Substitutions in a minibinder against a Roadblock/LAMTOR2 domain

The starting design is a helical minibinder of 91 residues, modelled against a Roadblock/LAMTOR2 domain-containing protein from Hyphomicrobiales. All structures and outcomes here are computed, and none has been confirmed by experiment.

Target sequence: MQRDDFPSAIRALWTELKLGEPRMVDPEHVRLRIESIGIDLYDSGRGIVLIEAVAGLLSEDPARAARQVSQILRTNLGFLVDGDAGVFLRAAPSGAQSLVATSSYRLDASSTTRFVAKIEDTLRIAEFYAGELKGNDVRLVPARSPTGSIASTEPEAAVIFRP

Starting binder sequence: MSFKERVKKRARELYEEYKDEFGDLAVDLMEAISEVEERQFEEGEEGYSGAQAALELLYALKLMKEGLSKEEALEKAREILEEILEELRKE

Folding the sequences together gives this model.
């Protein structure tokens, strides 16, 4: 069975996770949400699927952010040494820095079980850092105003509740 | 011991030496991760493993502590990594 292209791998993944038909953001990008953590899957174009999971935001206070970065770096290098998943910083549209866990899955592995395992490993790293970010309590951030007029045109993410 | 295992061992040794040595360079090194991360995405884990990325970053840290700019340190760290990988392939 050949599962070495992105659309086929994504369809197999959706079937395994019982999510129905995939809804692509574009031909090279699909979203998945597991509980509170969003996961983006990208076709690299080189036979590799890039897996990204957002852990949270760094503090907007520069001194606290610097301490967070130092703690993150120590742990991140340890994750990289032992595996092929790590975290990096990405500027959010707000200007704050977000922390993103990443890993990869080779399409030629042709194993949806391994694909799921890679996603779960990335999720665990994101969950670890979400807990470590202490000063980033997303539940205490004020809800965005319903009258904000910012319409999201992003496709719906597929949603999974974990046991 | 396989090549992959020898690379991980070298990365672990350097990590243990430097894991508490970031100081003011932590922000510069974290910015450098994005540049190394793009290469990891392009090549995948067989072409550029996490342990190789860690080695490159840790050598860049070492060089920045010796006074090189971030850009100089990353360029030289990549050269050092290639030399180390060549040595480890021979074992």
């Amino acid at each position: 069975m050949q599962r070495d292209d992105f659309p086929s791998a994504i369809r197999a993944l959706w079937t395994e996770l019982k999510l129905g038909e995939p809804r692509m953001v574009d031909p090279e990008h699909v979203r998945l949400r597991i509980e509170s953590i969003g996961i983006d899957l990208y076709d690299s174009g080189r036979g590799i699927v890039l897996i990204e999971a957002v852990a949270g935001l760094l503090s907007e206070d520069p001194a606290r952010a610097a301490r967070q970065v130092s703690q993150i770096l120590r742990t991140n290098l340890g994750f990289l040494v032992d595996g092929d998943a790590g975290v990096f910083l990405r500027a959010a549209p707000s200007g704050a820095q977000s922390l993103v866990a990443t890993s990869s899955y080779r399409l030629d592995a042709s194993s949806t079980t391994r694909f799921v395992a890679k996603i779960e490993d990335t999720l665990r790293i994101a969950e670890f850092y979400a807990g470590e970010l202490k000063g980033n309590d997303v539940r205490l951030v004020p809800a965005r105003s319903p009258t904000g007029s910012i319409a999201s045109t992003e496709p719906e993410a597929a949603v999974i509740f974990r046991p | 011991m396989s090549f992959k295992e020898r690379v991980k061992k070298r990365a672990r040794e350097l990590y243990e030496e430097y894991k508490d040595e970031f100081g003011d360079l932590a922000v510069d090194l974290m910015e450098a991760i994005s540049e190394v991360e793009e290469r990891q995405f392009e090549e995948g884990e067989e072409g550029y493993s996490g342990a190789q990325a860690a080695l490159e970053l840790l050598y860049a840290l070492k060089l920045m502590k010796e006074g090189l700019s971030k850009e100089e340190a990353l360029e030289k760290a990549r050269e050092i990594l290639e030399e180390i990988l060549e040595e480890l392939r021979k074992e």

Target residues are always marked as such, and all others belong to the binder. The binder lays three helices against the target. Y15 in helix 1, the loop residue F22, and L29 and M30 in helix 2 cover a hydrophobic stretch that includes target V69, L73 and L77. Helix 2 continues over a strand at target F88, while helix 3 meets target L77, L80 and V81. Salt bridges join R12 to target D82 and D20 to target R74, whereas E45 sits near the like charge of target D84.

Does I33M/E45K make the binder bind the target better? Yes, predicted binding goes up. In helix 2, I33 rests on target F88, while the longer, unbranched M33 reaches target L80. In the following loop, K45 only grazes target I48, but the acid beside target D84 is gone, and nearby Y48 settles against target L80 and D84. Better hydrophobic fit and relief of repulsion are both plausible causes, though the pair cannot be separated. Both substitutions are carried forward.

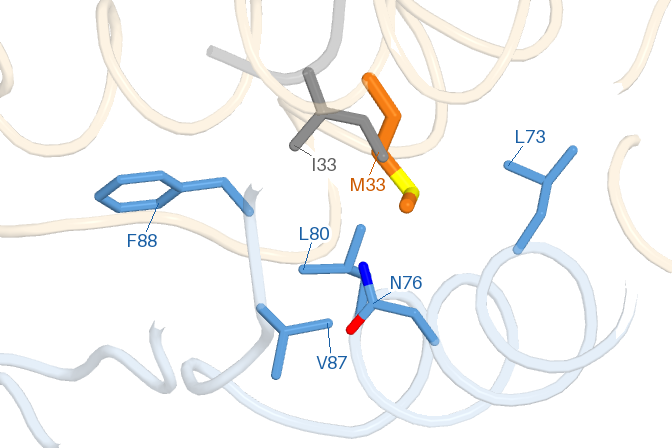
I33M near target L73, N76, L80, V87 and F88, with the old side chain gray, the new one orange and target residues blue. Here and below, any dashes link polar atoms that lie close in one sampled model; the description keeps to bonds found in a majority of the models.

How does E37R compare with the best design so far? Predicted binding is essentially unchanged. E37 in helix 2 lies against target F88. Arginine keeps that contact and also touches and hydrogen-bonds to target T102. The site seems to accept a long, flexible polar side chain of either charge, but the added contacts bring no clear benefit, so E37 stays.

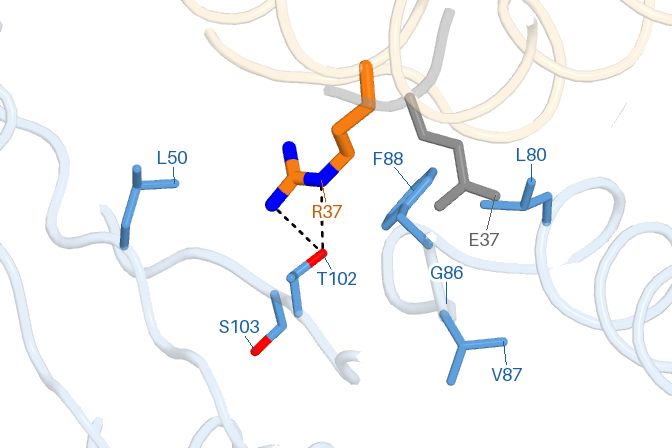
E37R with its target neighbours, including L50, F88 and T102.

Does Y48M/G50L weaken or strengthen binding? The prediction is that it weakens it. The loop residue Y48 lies against target L80 and D84 and makes a backbone hydrogen bond with target S104, while M48 holds no lasting contact. In helix 3, L50 touches target L80, D84 and A85 but lacks the backbone hydrogen bond that G50 makes with target D84. L57 also leaves target L77. Added bulk may prevent a close backbone approach, or the missing ring may matter more. Neither substitution is kept.

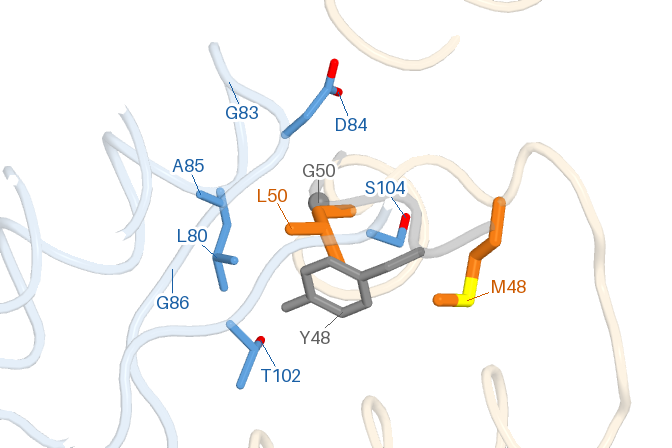
Y48M/G50L near target L80, D84, A85 and S104.

Does G23D/L57I improve binding? Yes, the model predicts an improvement. Position 23, in the loop before helix 2, has no persistent target contact as either residue. In helix 3, I57 gives up the contact of L57 with target L77, and E42 loses a backbone hydrogen bond to target R46. These losses do not explain the gain. The pair joins the best design so far.

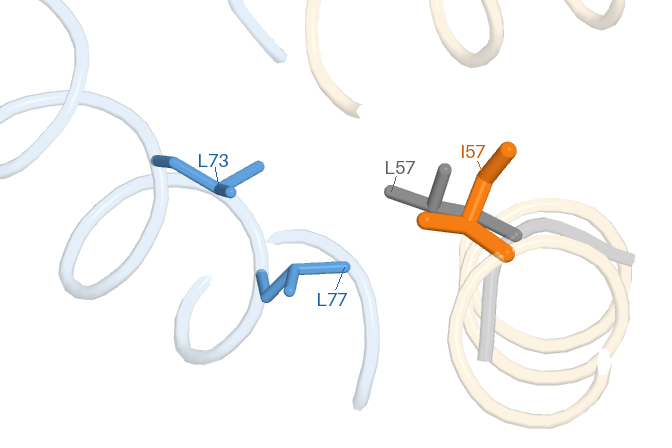
L57I beside target L73 and L77.

What is the outcome of A77G? Computed binding stays about the same. Position 77 lies in helix 4, away from the target. Elsewhere, S34 meets target L89 and E42 regains its bond to target R46, while M30 loses touch with target I72 and L73. These shifts may offset one another, and alanine is retained.

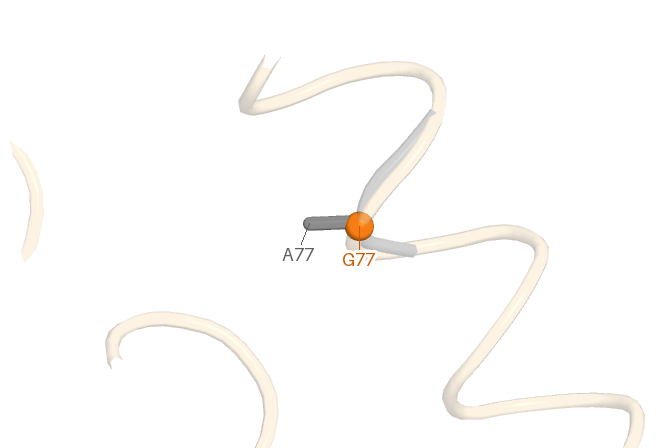
A77G, with no target residue close enough to be drawn.

Does L61Y strengthen or weaken binding? It is predicted to weaken it. Neither residue at this helix 3 position engages the target. M33 gains contact with target N76 and A54 with target V81, while Y48 leaves target F88. The larger, more polar ring might disturb the binder's own packing, but the contacts give no clear cause. L61 stays.

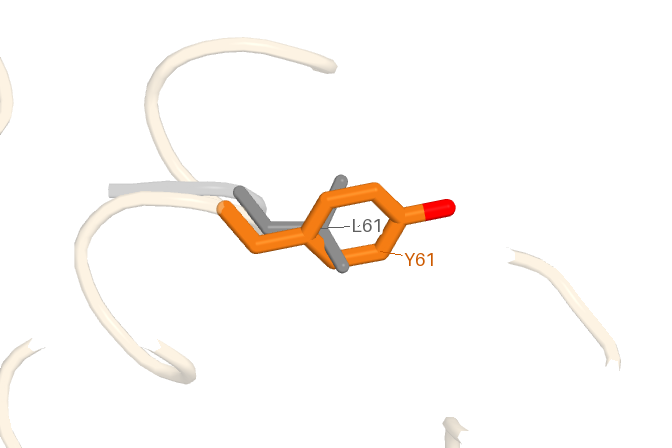
L61Y, with no target residue within drawing range.

Does Y15W/V27F make for a better binder? No, it is expected to bind worse. In helix 1, W15 preserves the hydrogen bond to the backbone of target R74 and the contacts with target L77 and G78, but loses target V81. In helix 2, V27 touches target A66 and V69, and F27 adds target L58, A65 and L89. Binder L58 also meets target L77. More contact need not mean a better fit, and either enlarged side chain could be awkward here. The candidate is set aside.

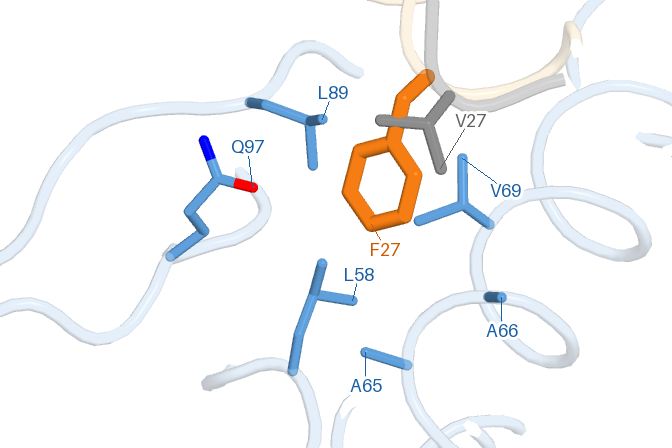
V27F among target L58, A65, A66, V69 and L89.

How does D20A/V27I affect binding? Predicted binding is severely impaired. Alanine at loop position 20 cannot form the salt bridge with target R74, whereas I27 touches target A66 and V69 just as valine does. New salt bridges, from D23 to target R74 and from K4 to target D84, do not make up the difference. Losing D20 is the likelier cause, although the larger residue at 27 may contribute. Both substitutions are dropped.

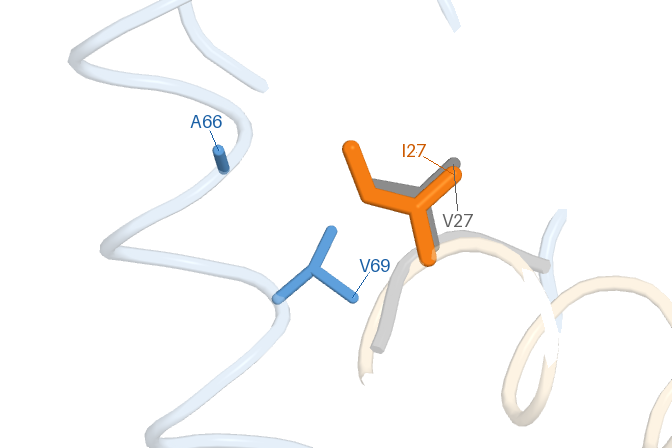
V27I next to target A66 and V69.

Is binding weaker or stronger with A26H/G44F? It is much weaker in the prediction. A26 in helix 2 sits against target S70. Histidine also reaches target A66, but its neighbour V27 comes away from target V69, while M33 gains target N76. At loop position 44, glycine and phenylalanine both merely brush target R46. Histidine may wedge the helices apart, or the loop may need the flexibility of glycine. Neither is adopted.

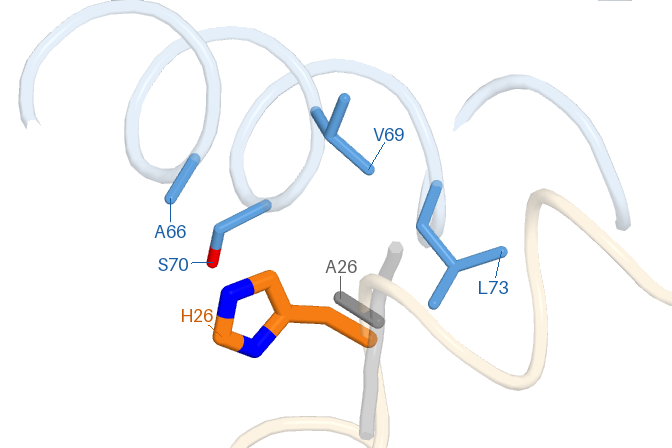
A26H facing target A66, V69, S70 and L73.

Does E37S help the binder? No, predicted binding falls sharply. In the best design so far, E37 now lies on target F88, forms a salt bridge with target R90 and hydrogen-bonds to target T102. Serine keeps only the first of these. M33 also loses target L80 and Y48 loses target F88, although E46 gains a salt bridge with target R106. Since arginine was tolerated earlier, short reach is a likelier problem than lost charge alone. E37 is kept.

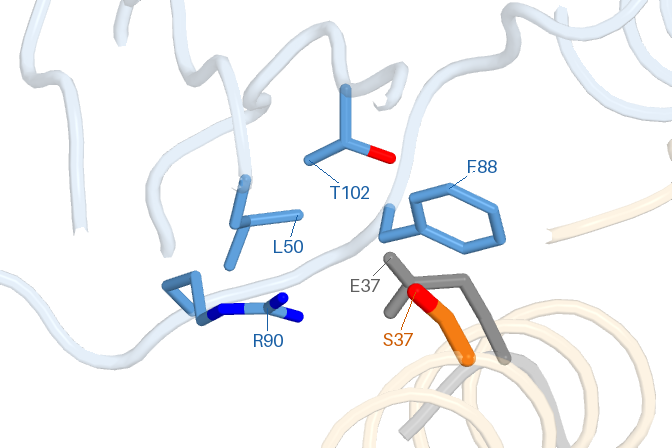
E37S near target L50, F88, R90 and T102.

What does E56F do to binding? It improves it in the model. Neither residue at this helix 3 position holds a contact with the target. Elsewhere, S34 meets target L89, F41 meets target Y42 and E46 meets target R106, while M33 leaves target L80 and Y48 leaves target L80 and F88. The effect appears indirect, perhaps a change in how the helices settle together. E56F is carried forward.

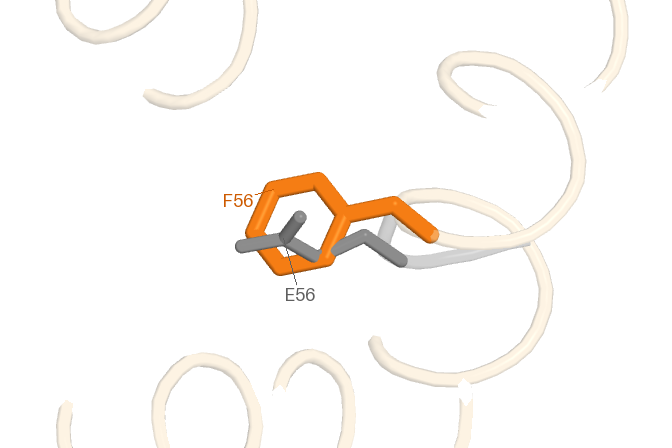
E56F, with no target residue near enough to show.

Does L81M weaken or strengthen binding? Computed binding weakens. This helix 4 position is off the interface before and after, yet target R74 loses both the salt bridge from D20 and the hydrogen bond from Y15, and E43 loses a backbone hydrogen bond to target R46. D23 pairs with target R74 instead, and A54 touches target L77. A change in the binder's internal packing may be spreading to these polar anchors. L81 stays.

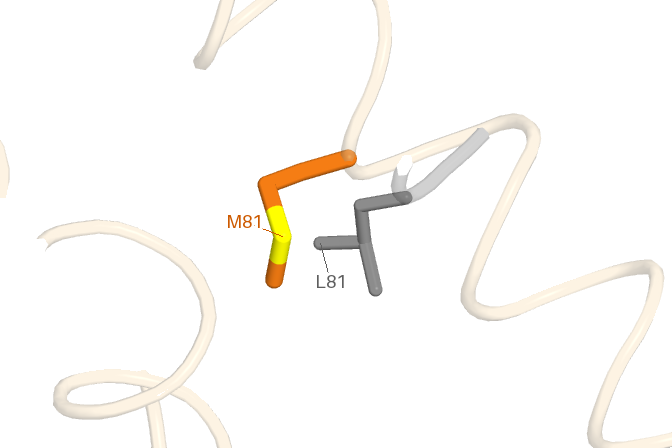
L81M, with no target residue close enough to appear.

Does E43R/I57L raise binding? No, it is predicted to bind far worse. At the end of helix 2, E43 makes a backbone hydrogen bond with target R46, which R43 scarcely reaches. I57 by now touches target L77, as does the restored leucine, and K8 gains a hydrogen bond to the backbone of target D82. Placing one arginine near another is a plausible cost, but the reversal at 57 also undoes half of an earlier favorable pair. The candidate is not kept.

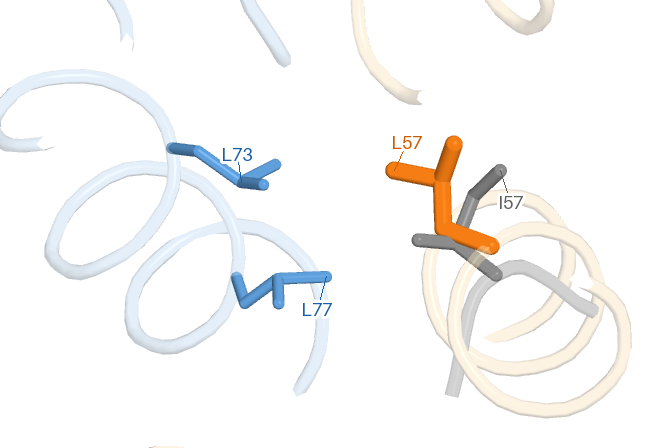
I57L alongside target L73 and L77.

What is the effect of E37H? Modelled binding is greatly impaired. Histidine keeps the contact with target F88 and the hydrogen bond to target T102, but loses the salt bridge to target R90. Farther off, Y15 and D20 lose their bonds to target R74, while D23 pairs with it and I57 gains target L73. Reaching target T102 is evidently not enough, and a shorter, rigid ring may substitute poorly for the flexible chain of glutamate or arginine. E37 again stays.

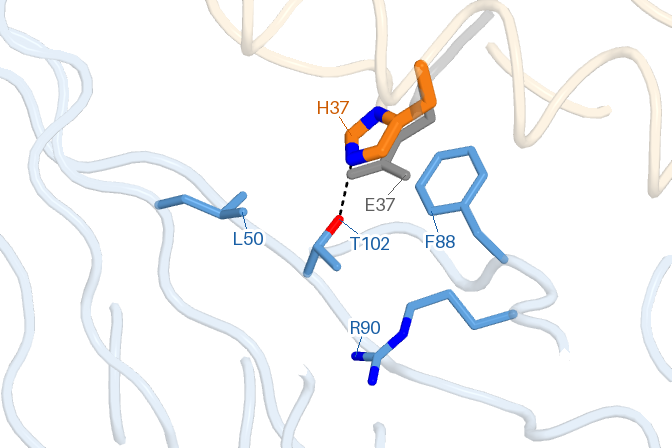
E37H with target L50, F88, R90 and T102.

Is binding weakened or strengthened by A53M? It is strengthened, according to the prediction. A53 in helix 3 makes no lasting target contact, while methionine just reaches target L80 and F88. Its flexible, nonpolar chain may fill space beside that hydrophobic patch, though such light contact is only a partial explanation. The substitution is kept.

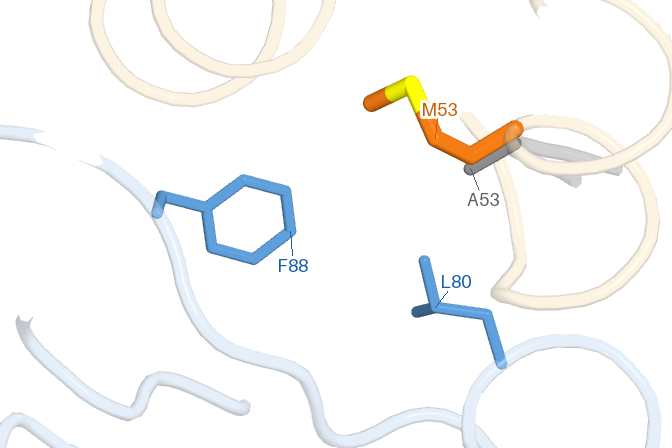
A53M beside target L80 and F88.

The best design overall carries G23D/I33M/E45K/A53M/E56F/L57I. Its interface is modelled with confidence, and it is predicted to bind far better than the starting design.

Final binder sequence: MSFKERVKKRARELYEEYKDEFDDLAVDLMEAMSEVEERQFEEGKEGYSGAQMALFILYALKLMKEGLSKEEALEKAREILEEILEELRKE

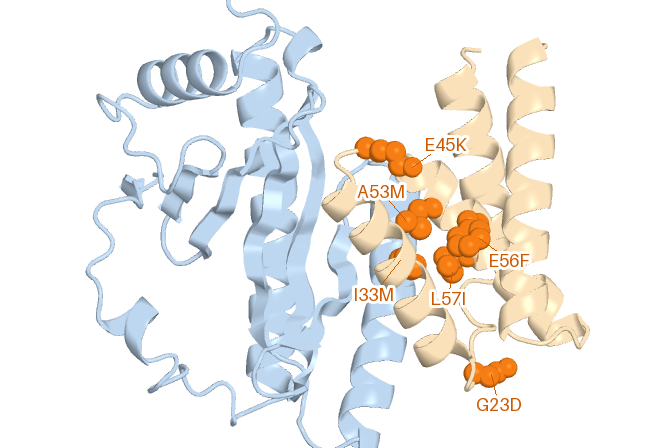
The whole final complex, with the target pale blue, the binder pale orange and side chains that differ from the start as orange spheres.

For this target, the predictions favor a hydrophobic centre with polar anchors around it. Y15, F22, L29, M30, I57 and L58 cover target V69, L73 and L77, and flexible methionines at 33 and 53 lie by target L80 and F88. At the edges, R12 pairs with target D82, E46 with target R106, and D20 with target R74, whose backbone also bonds to Y15. Every candidate that loses the D20 bridge fares worse, even with D23 stepping in. Position 37 appears to need a long polar side chain, with glutamate able to reach both target R90 and T102.

The predictions also favor keeping A26, V27, G44 and G50 small, retaining Y15 and Y48, and avoiding an acid at 45 or an arginine at 43, though all of this rests on paired substitutions. They count against serine or histidine at 37. Away from the interface, they favor phenylalanine at 56 and leucine over the replacements tried at 61 and 81, so positions that never touch the target still need care.